An antibody Fv against twitching motility protein PilT

The surface that this antibody covered on its target, the twitching motility protein PilT from Pseudomonadota, was mostly helical, with nonpolar side chains lying among charged and polar ones. Every structure and outcome here was computed, and none was measured.

The target sequence: MNYLLDTHTFLWAAFSPNKLSAKAREAIRLAENQVSVSSVSFWEISLKYTLGKIELSNCTPADMPDIATQMGIEIVQLGAQETASFYQLPKVAHKDPFDRMIIWQAIQQQRILVSKDANFPEYRQFGLKVLW

The starting Fv: VH: EVQLVQSGAEVKKPGSSVKVSCKASGYTFTDNEISWVRQAPGQGLEWMGEISPDDDYAYYAQKFQGRVTITADESTSTAYMELSSLRSEDTAVYYCARIGDDGYPWLDYWGQGTLVTVSS VL: NFMLTQPHSVSESPGKTVTISCTRSSGNVKFLPVQWYQQRPGSAPTTVIYRTNKRPSGVPDRFSGSIDSSSNSASLTISGLKTEDEADYYCQSVVFFLTNVVFGGGTKLTVL

This is the structural model for those sequences.
Amino acid sequence: MNYLLDTHTFLWAAFSPNKLSAKAREAIRLAENQVSVSSVSFWEISLKYTLGKIELSNCTPADMPDIATQMGIEIVQLGAQETASFYQLPKVAHKDPFDRMIIWQAIQQQRILVSKDANFPEYRQFGLKVLW
Amino acid sequence: EVQLVQSGAEVKKPGSSVKVSCKASGYTFTDNEISWVRQAPGQGLEWMGEISPDDDYAYYAQKFQGRVTITADESTSTAYMELSSLRSEDTAVYYCARIGDDGYPWLDYWGQGTLVTVSS
Amino acid sequence: NFMLTQPHSVSESPGKTVTISCTRSSGNVKFLPVQWYQQRPGSAPTTVIYRTNKRPSGVPDRFSGSIDSSSNSASLTISGLKTEDEADYYCQSVVFFLTNVVFGGGTKLTVL
């Protein structure tokens, strides 16, 4: 199975793993699964850190790529074609652009998005698969 | 105020099973995982596995996979560890311990320990 | 898998300072926080440091934790040693934060 973590799921996996559901924990833990995080999540973490909306103990946002690598998590880069095609993701009410870009990556790359966000299942009509 | 109270010492024969209980009090039982750790005489600490009481899922150290079963009963706020096919090497003090509130796997409160002796 | 290596024993005089090391064989200690447990003879362990440098409520501030990235190690430092500090000390960390808890082999602290 090929999974993409949303930003909160990545942070919980790294720093607060007991906040993950049993299904999310199993998906991330099993060696046969391919688990990834988007570089968009690193941008979101960096921005929110400077705004004081998240705290990181003993590290900074610059450490997030190394943490992902040490966890065995693949880093998904933003491609030009992928970002340019983002306009094709239909609008829904009041969605964060970081979330929407991560959702678009999951759809385009056929990855299962691991997320607790109750609003993400609405994107299933556009091809998103969600796990929690 | 958090307390973990374990069942009493047991003497077992090789090939049998043992089930140790761990009754939690002083907090909401489903808020925290319970971990099981053993210590053979004169030896160090060895992690056996853990359970999440709110999800009712257990994870086991590879060494014990297939021999250990960890369960929880929310109605009695009690976790259990059952070890089967006992050998003399399983003689140890068995501890339950609570995983701390911050979501990282550190053990904030420990039970008093249960001595399990396996002898022929 | 990885190992946590501790010295087998350390000793020091009352009132002095001792440092107990815990070296990871792999994985960056900066990102894989280390816990420390104290076990007095005949007793259950108790937690003295979690997340590398934090003290649970009730643990005196003479107990402190630190890391050294160049040696990939964590340290427990106990200042103002008291005879009651004589115990075994275990460090603990994880291979994958979701799967395996690993303990160091333990260090016997003697207060002479």

Binder residues carry H: for the heavy chain or L: for the light, and target residues have no prefix. Numbering runs sequentially along each chain and follows no antibody scheme.

At the start, CDR-H3 lay along S16, P17 and N18, while H:E33 and H:E50 formed salt bridges with R25. The light chain reached a second stretch, from D63 to M71. Each trial edited the best design so far, which we will call the template.

Trial 1. We begin with H:E33Y in CDR-H1 and L:T99D in CDR-L3, whose predicted affinity was a large improvement over the template. The tyrosine still rested against N18 but gave up the salt bridge with R25. L:T99 had grazed R29, and the aspartate found no lasting partner. Among other shifts, H:I99 met N18 and L:F96 met M71. An aromatic ring may cover N18 better than a carboxylate does, but neither edit can take the credit alone. Both were carried forward.

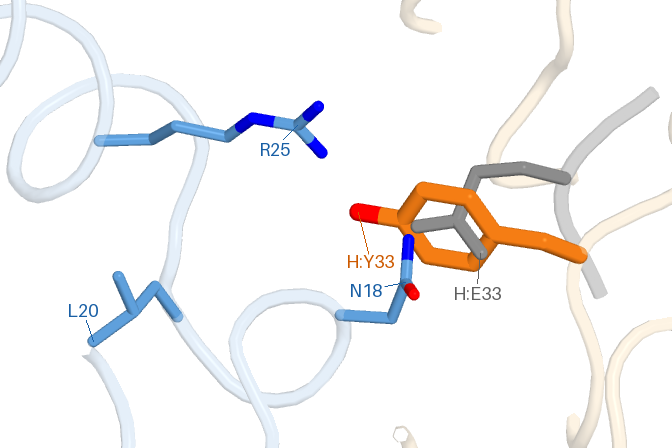
H:E33Y is shown with N18, L20 and R25, the old side chain in gray, the new in orange and the target residues in blue. These views use one predicted model apiece and draw its polar contacts as dashes; some don't hold up in repeat predictions, and the text doesn't count them.

Trial 2. Judged against the template, the H:G103N variant's modelled hold on the target was far looser. This CDR-H3 glycine had hydrogen-bonded to N18, backbone to backbone, and the variant could not be placed reliably. So close an approach may leave no room for a side chain, or need a bend that glycine makes easily.

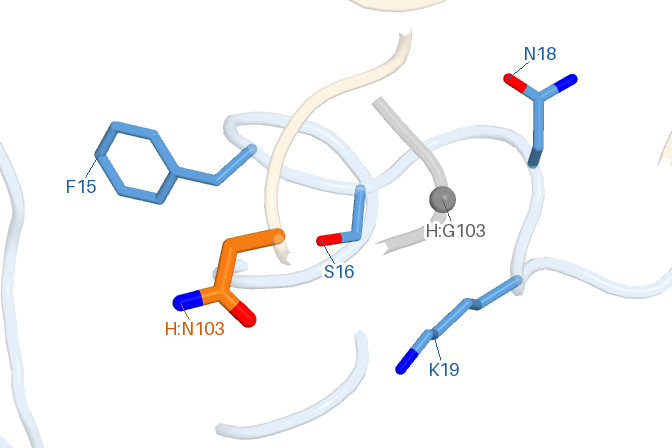
H:G103N is laid onto the template's pose beside F15, S16, N18 and K19.

Trial 3. Next door, H:D102T was computed to be far worse than the template. The aspartate had bonded to S16 through its backbone, and with threonine no trustworthy complex emerged. Threonine has the same backbone atoms, so perhaps its branching, or the lost charge near K19, unsettled the loop.

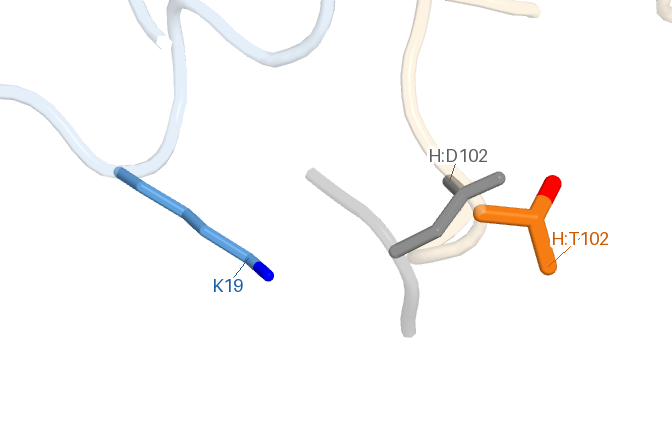
H:D102T appears with K19 of the target.

Trial 4. The verdict on L:V101I, in CDR-L3, was greatly improved predicted binding. Neither valine nor isoleucine kept in touch with the target. Elsewhere, L:F97 left I28 for A14 and I67, and H:D55 reached S21, while H:E50 lost a hydrogen bond to N18 and L:F31 left D66. The extra carbon may have acted inside the Fv, seating the loop better on nonpolar target surface. This variant became the template.

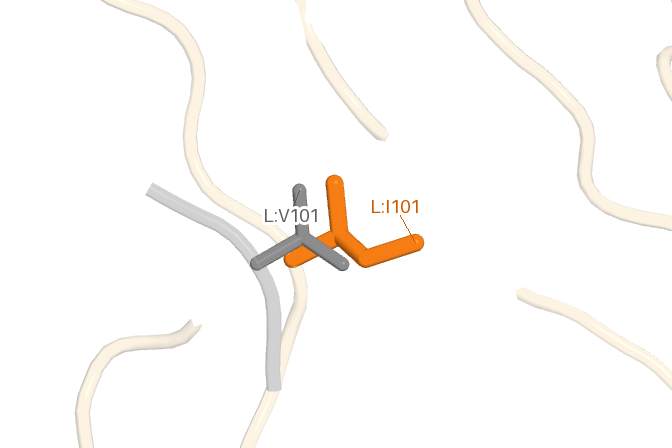
L:V101I is shown with no target residue close enough to draw.

Trial 5. With H:Y59R in CDR-H2 and H:G103A in CDR-H3, expected affinity declined steeply from the template. The tyrosine had lain against R25 and the glycine had bonded to N18, but the variant's placement was uncertain. Arginine could repel R25, and even a methyl group could crowd the glycine's site. Either might have been enough.

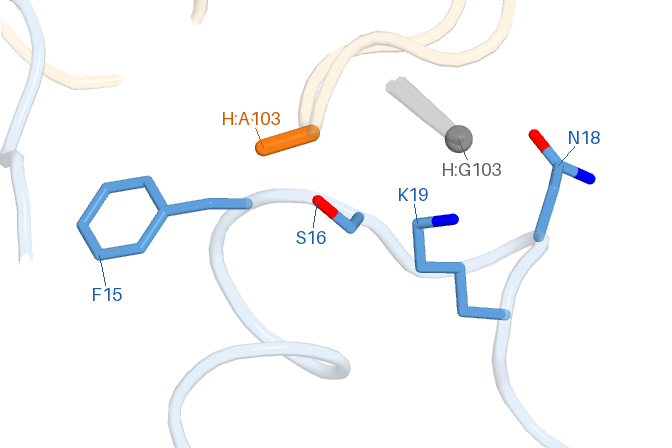
H:G103A is overlaid on the template's pose with F15, S16, N18 and K19.

Trial 6. Set against the template, the predicted grip of H:P105Y was much weaker. This CDR-H3 proline had sat against the target's own proline, P17, and the tyrosine variant had no dependable pose. Proline offers a compact nonpolar face and restrains the backbone, and a large aromatic residue probably replaced neither function.

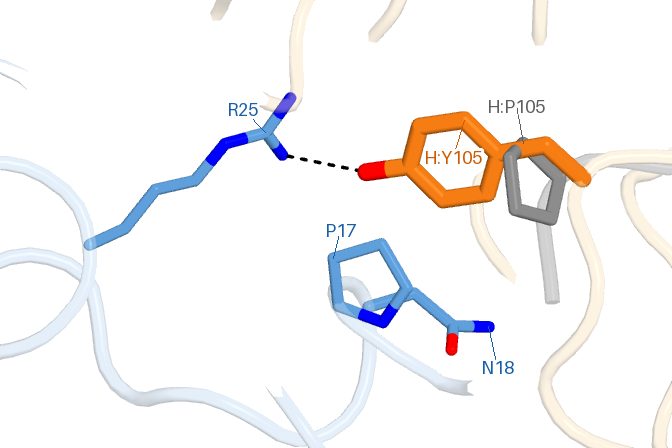
H:P105Y is drawn with P17, N18 and R25.

Trial 7. L:F96P, in CDR-L3, came out far worse than the template in the prediction. The phenylalanine had only brushed Q70 and M71, and proline made no steady contact. Its neighbours changed too: L:F97 came off A14 and I67, and L:L98 lost its backbone bond to R29. Proline probably distorted the loop, and new hydrogen bonds elsewhere to R25 and Q70 did not compensate.

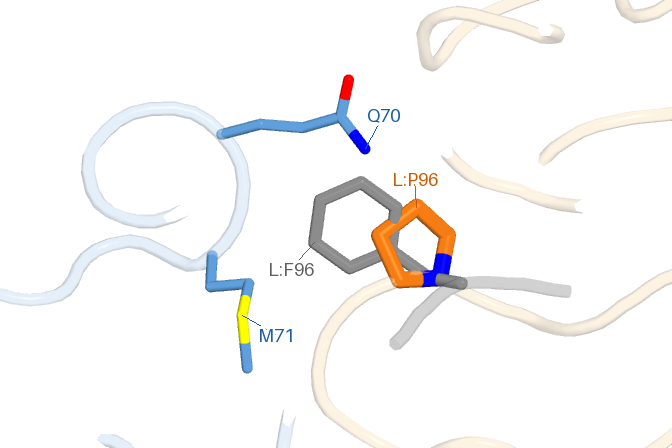
L:F96P is seen beside Q70 and M71.

Trial 8. For L:K30Q with L:F96E, the computed verdict was essentially unchanged binding. In CDR-L1, the lysine's salt bridge with D63 gave way to a hydrogen bond from glutamine to the N58 backbone. The glutamate skimmed Q70, and L:D99 gained a salt bridge with R29. These polar exchanges may have balanced out, and the template stayed as it was.

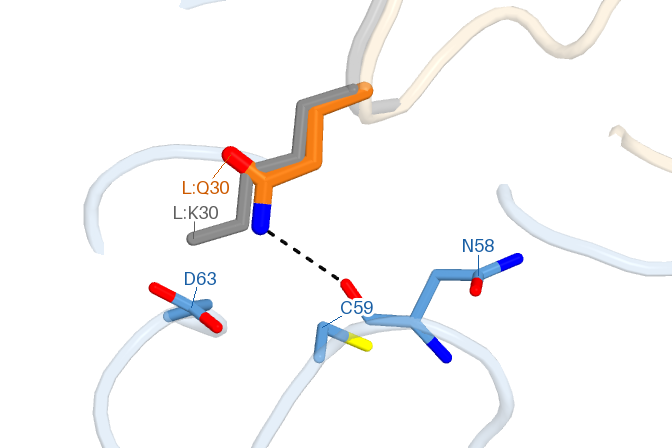
L:K30Q appears with N58, C59 and D63.

Trial 9. Pairing H:Y33D with L:K30V brought a large fall in predicted affinity from the template. The edits removed the ring against N18 and the charge paired with D63, and no reliable pose showed what replaced them. Unlike glutamine, valine offers no side-chain hydrogen bond, but we cannot separate its effect from that of the aspartate.

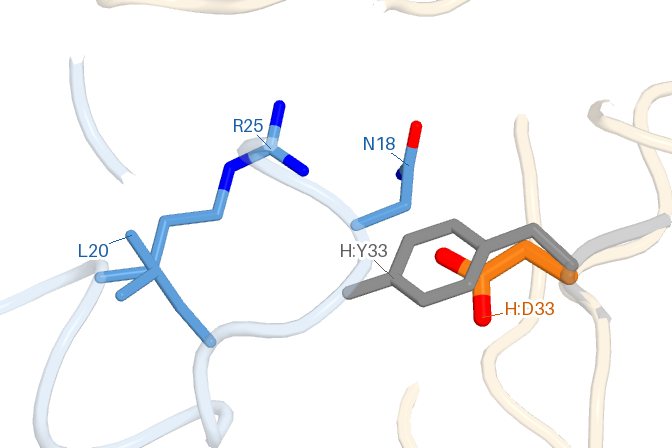
H:Y33D is laid onto the template's pose near N18, L20 and R25.

Trial 10. Compared with the template, L:V94F in CDR-L3 was modelled to hold the target far more loosely. The valine had made no lasting contact, and phenylalanine only just reached P17. Some contacts appeared elsewhere, but those gained in trial 4 all vanished, including L:F97 on A14 and I67. The bulky ring may have pushed the surrounding loops out of position.

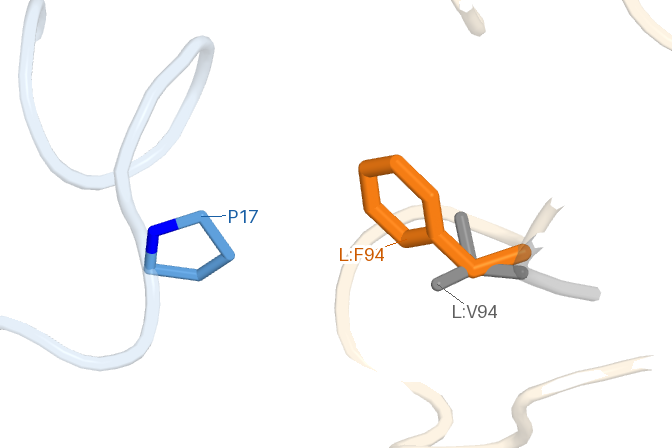
L:V94F is shown with P17 of the target.

Trial 11. H:P105Q was predicted to fare much worse than the template. Where proline had rested on P17, glutamine gave no credible arrangement. A flexible polar residue had now done as poorly as an aromatic one, suggesting a need for proline's compact, rigid ring.

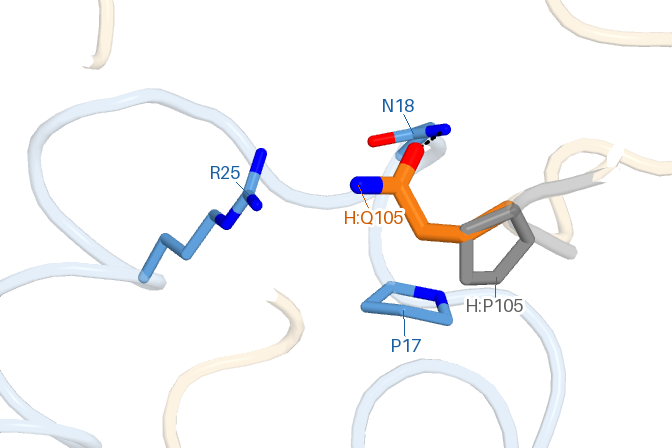
H:P105Q is drawn beside P17, N18 and R25.

Trial 12. On L:F31L, in CDR-L1, the verdict was sharply reduced predicted binding. Phenylalanine had spanned D63, I67 and Q70, whereas leucine reached only I67, and L:F97 again lost A14 and I67. Being nonpolar was apparently not enough, and the broad ring may both cover this helix and support CDR-L3.

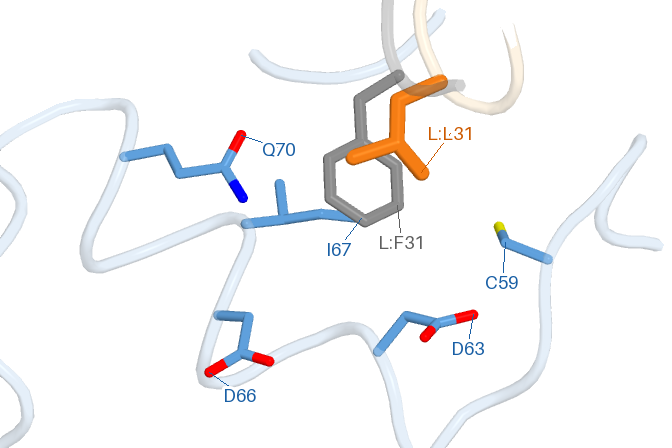
L:F31L appears with C59, D63, D66, I67 and Q70.

Trial 13. With H:Y33D and L:D99T, computed affinity dropped far below the template's. Yet H:D33 touched N18, hydrogen-bonded to it and formed a salt bridge with R25. L:T99 lost the aspartate's glancing contacts with R25 and R29, H:Y59 left R25, and H:D101 lost its backbone bond to K19. Burying a charge may have cost more than the new bonds repaid. The pair nearly reversed trial 1, again without isolating either position.

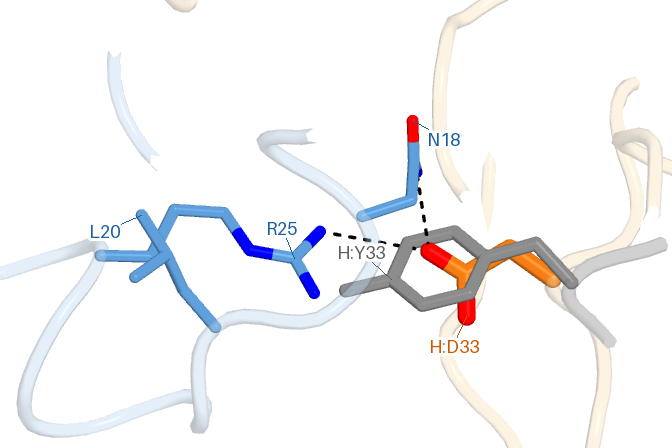
H:Y33D is seen with N18, L20 and R25.

Trial 14. Judged against the template, the expected hold of H:Y33E with H:D55N was far looser. The tyrosine had covered N18, while H:D55 in CDR-H2 had lain against S21 and A22 and bonded to the A22 backbone. The variant's pose was unresolved. An acid replacing H:Y33 had again accompanied a loss, though asparagine may also have been a weaker partner for that backbone.

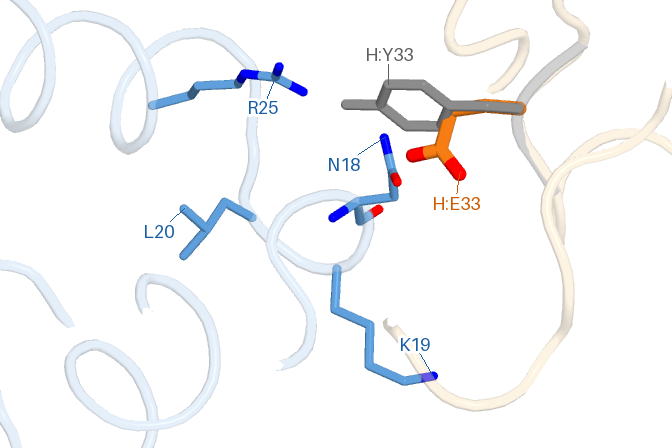
H:Y33E is overlaid on the template's pose with N18, K19, L20 and R25.

Trial 15. H:Y59F with H:P105G registered as far worse than the template in the prediction. The original residues had leaned on R25 and P17 respectively, and the variant could not be positioned with confidence. The earlier proline edits make the flexible glycine our likelier suspect, but the missing tyrosine hydroxyl may also have mattered.

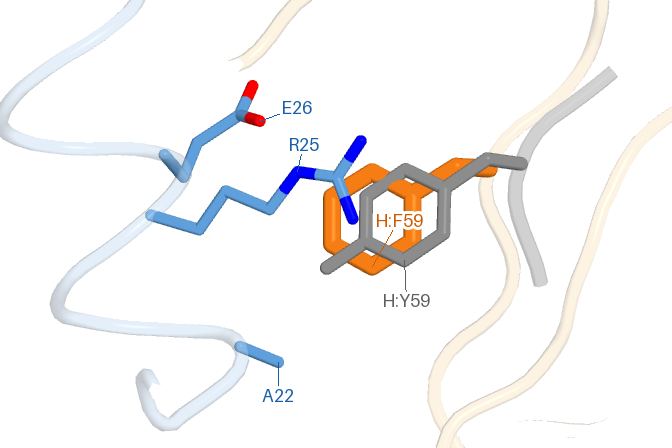
H:Y59F is shown beside A22, R25 and E26.

The best design overall was therefore the one from trial 4, carrying H:E33Y, L:T99D and L:V101I. It was predicted to bind far better than the start, and its interface was modelled with confidence.

Its sequence: VH: EVQLVQSGAEVKKPGSSVKVSCKASGYTFTDNYISWVRQAPGQGLEWMGEISPDDDYAYYAQKFQGRVTITADESTSTAYMELSSLRSEDTAVYYCARIGDDGYPWLDYWGQGTLVTVSS VL: NFMLTQPHSVSESPGKTVTISCTRSSGNVKFLPVQWYQQRPGSAPTTVIYRTNKRPSGVPDRFSGSIDSSSNSASLTISGLKTEDEADYYCQSVVFFLDNIVFGGGTKLTVL

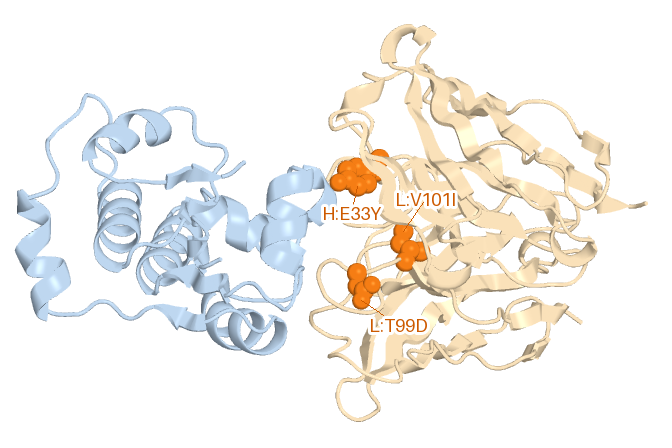
The whole final complex is shown with the target in pale blue, the binder in pale orange and the side chains that differ from the start as orange spheres.

So what did this target want from a binder? Along S16 to N18, the predictions favored a closely fitting CDR-H3, with aspartate at H:D102, glycine at H:G103 and proline at H:P105. Nearby they favored aromatic H:Y33 on N18, acidic H:D55 at A22 and aromatic H:Y59 on R25, although these, like L:D99, were only ever edited in pairs.

Around I67, the predictions favored broad aromatic rings at L:F31 and L:F97, apparently supported from behind by aliphatic L:I101 and small L:V94. L:F97 itself was never edited, but its contacts with A14 and I67 arrived with a large gain and repeatedly left with large losses. The salt bridge to D63 seemed replaceable when other polar contacts formed. The changes to avoid were disturbing the tip of CDR-H3, shrinking L:F31, adding bulk at L:V94, putting proline at L:F96 and, less certainly, trading H:Y33 for an acid, even one that made a salt bridge.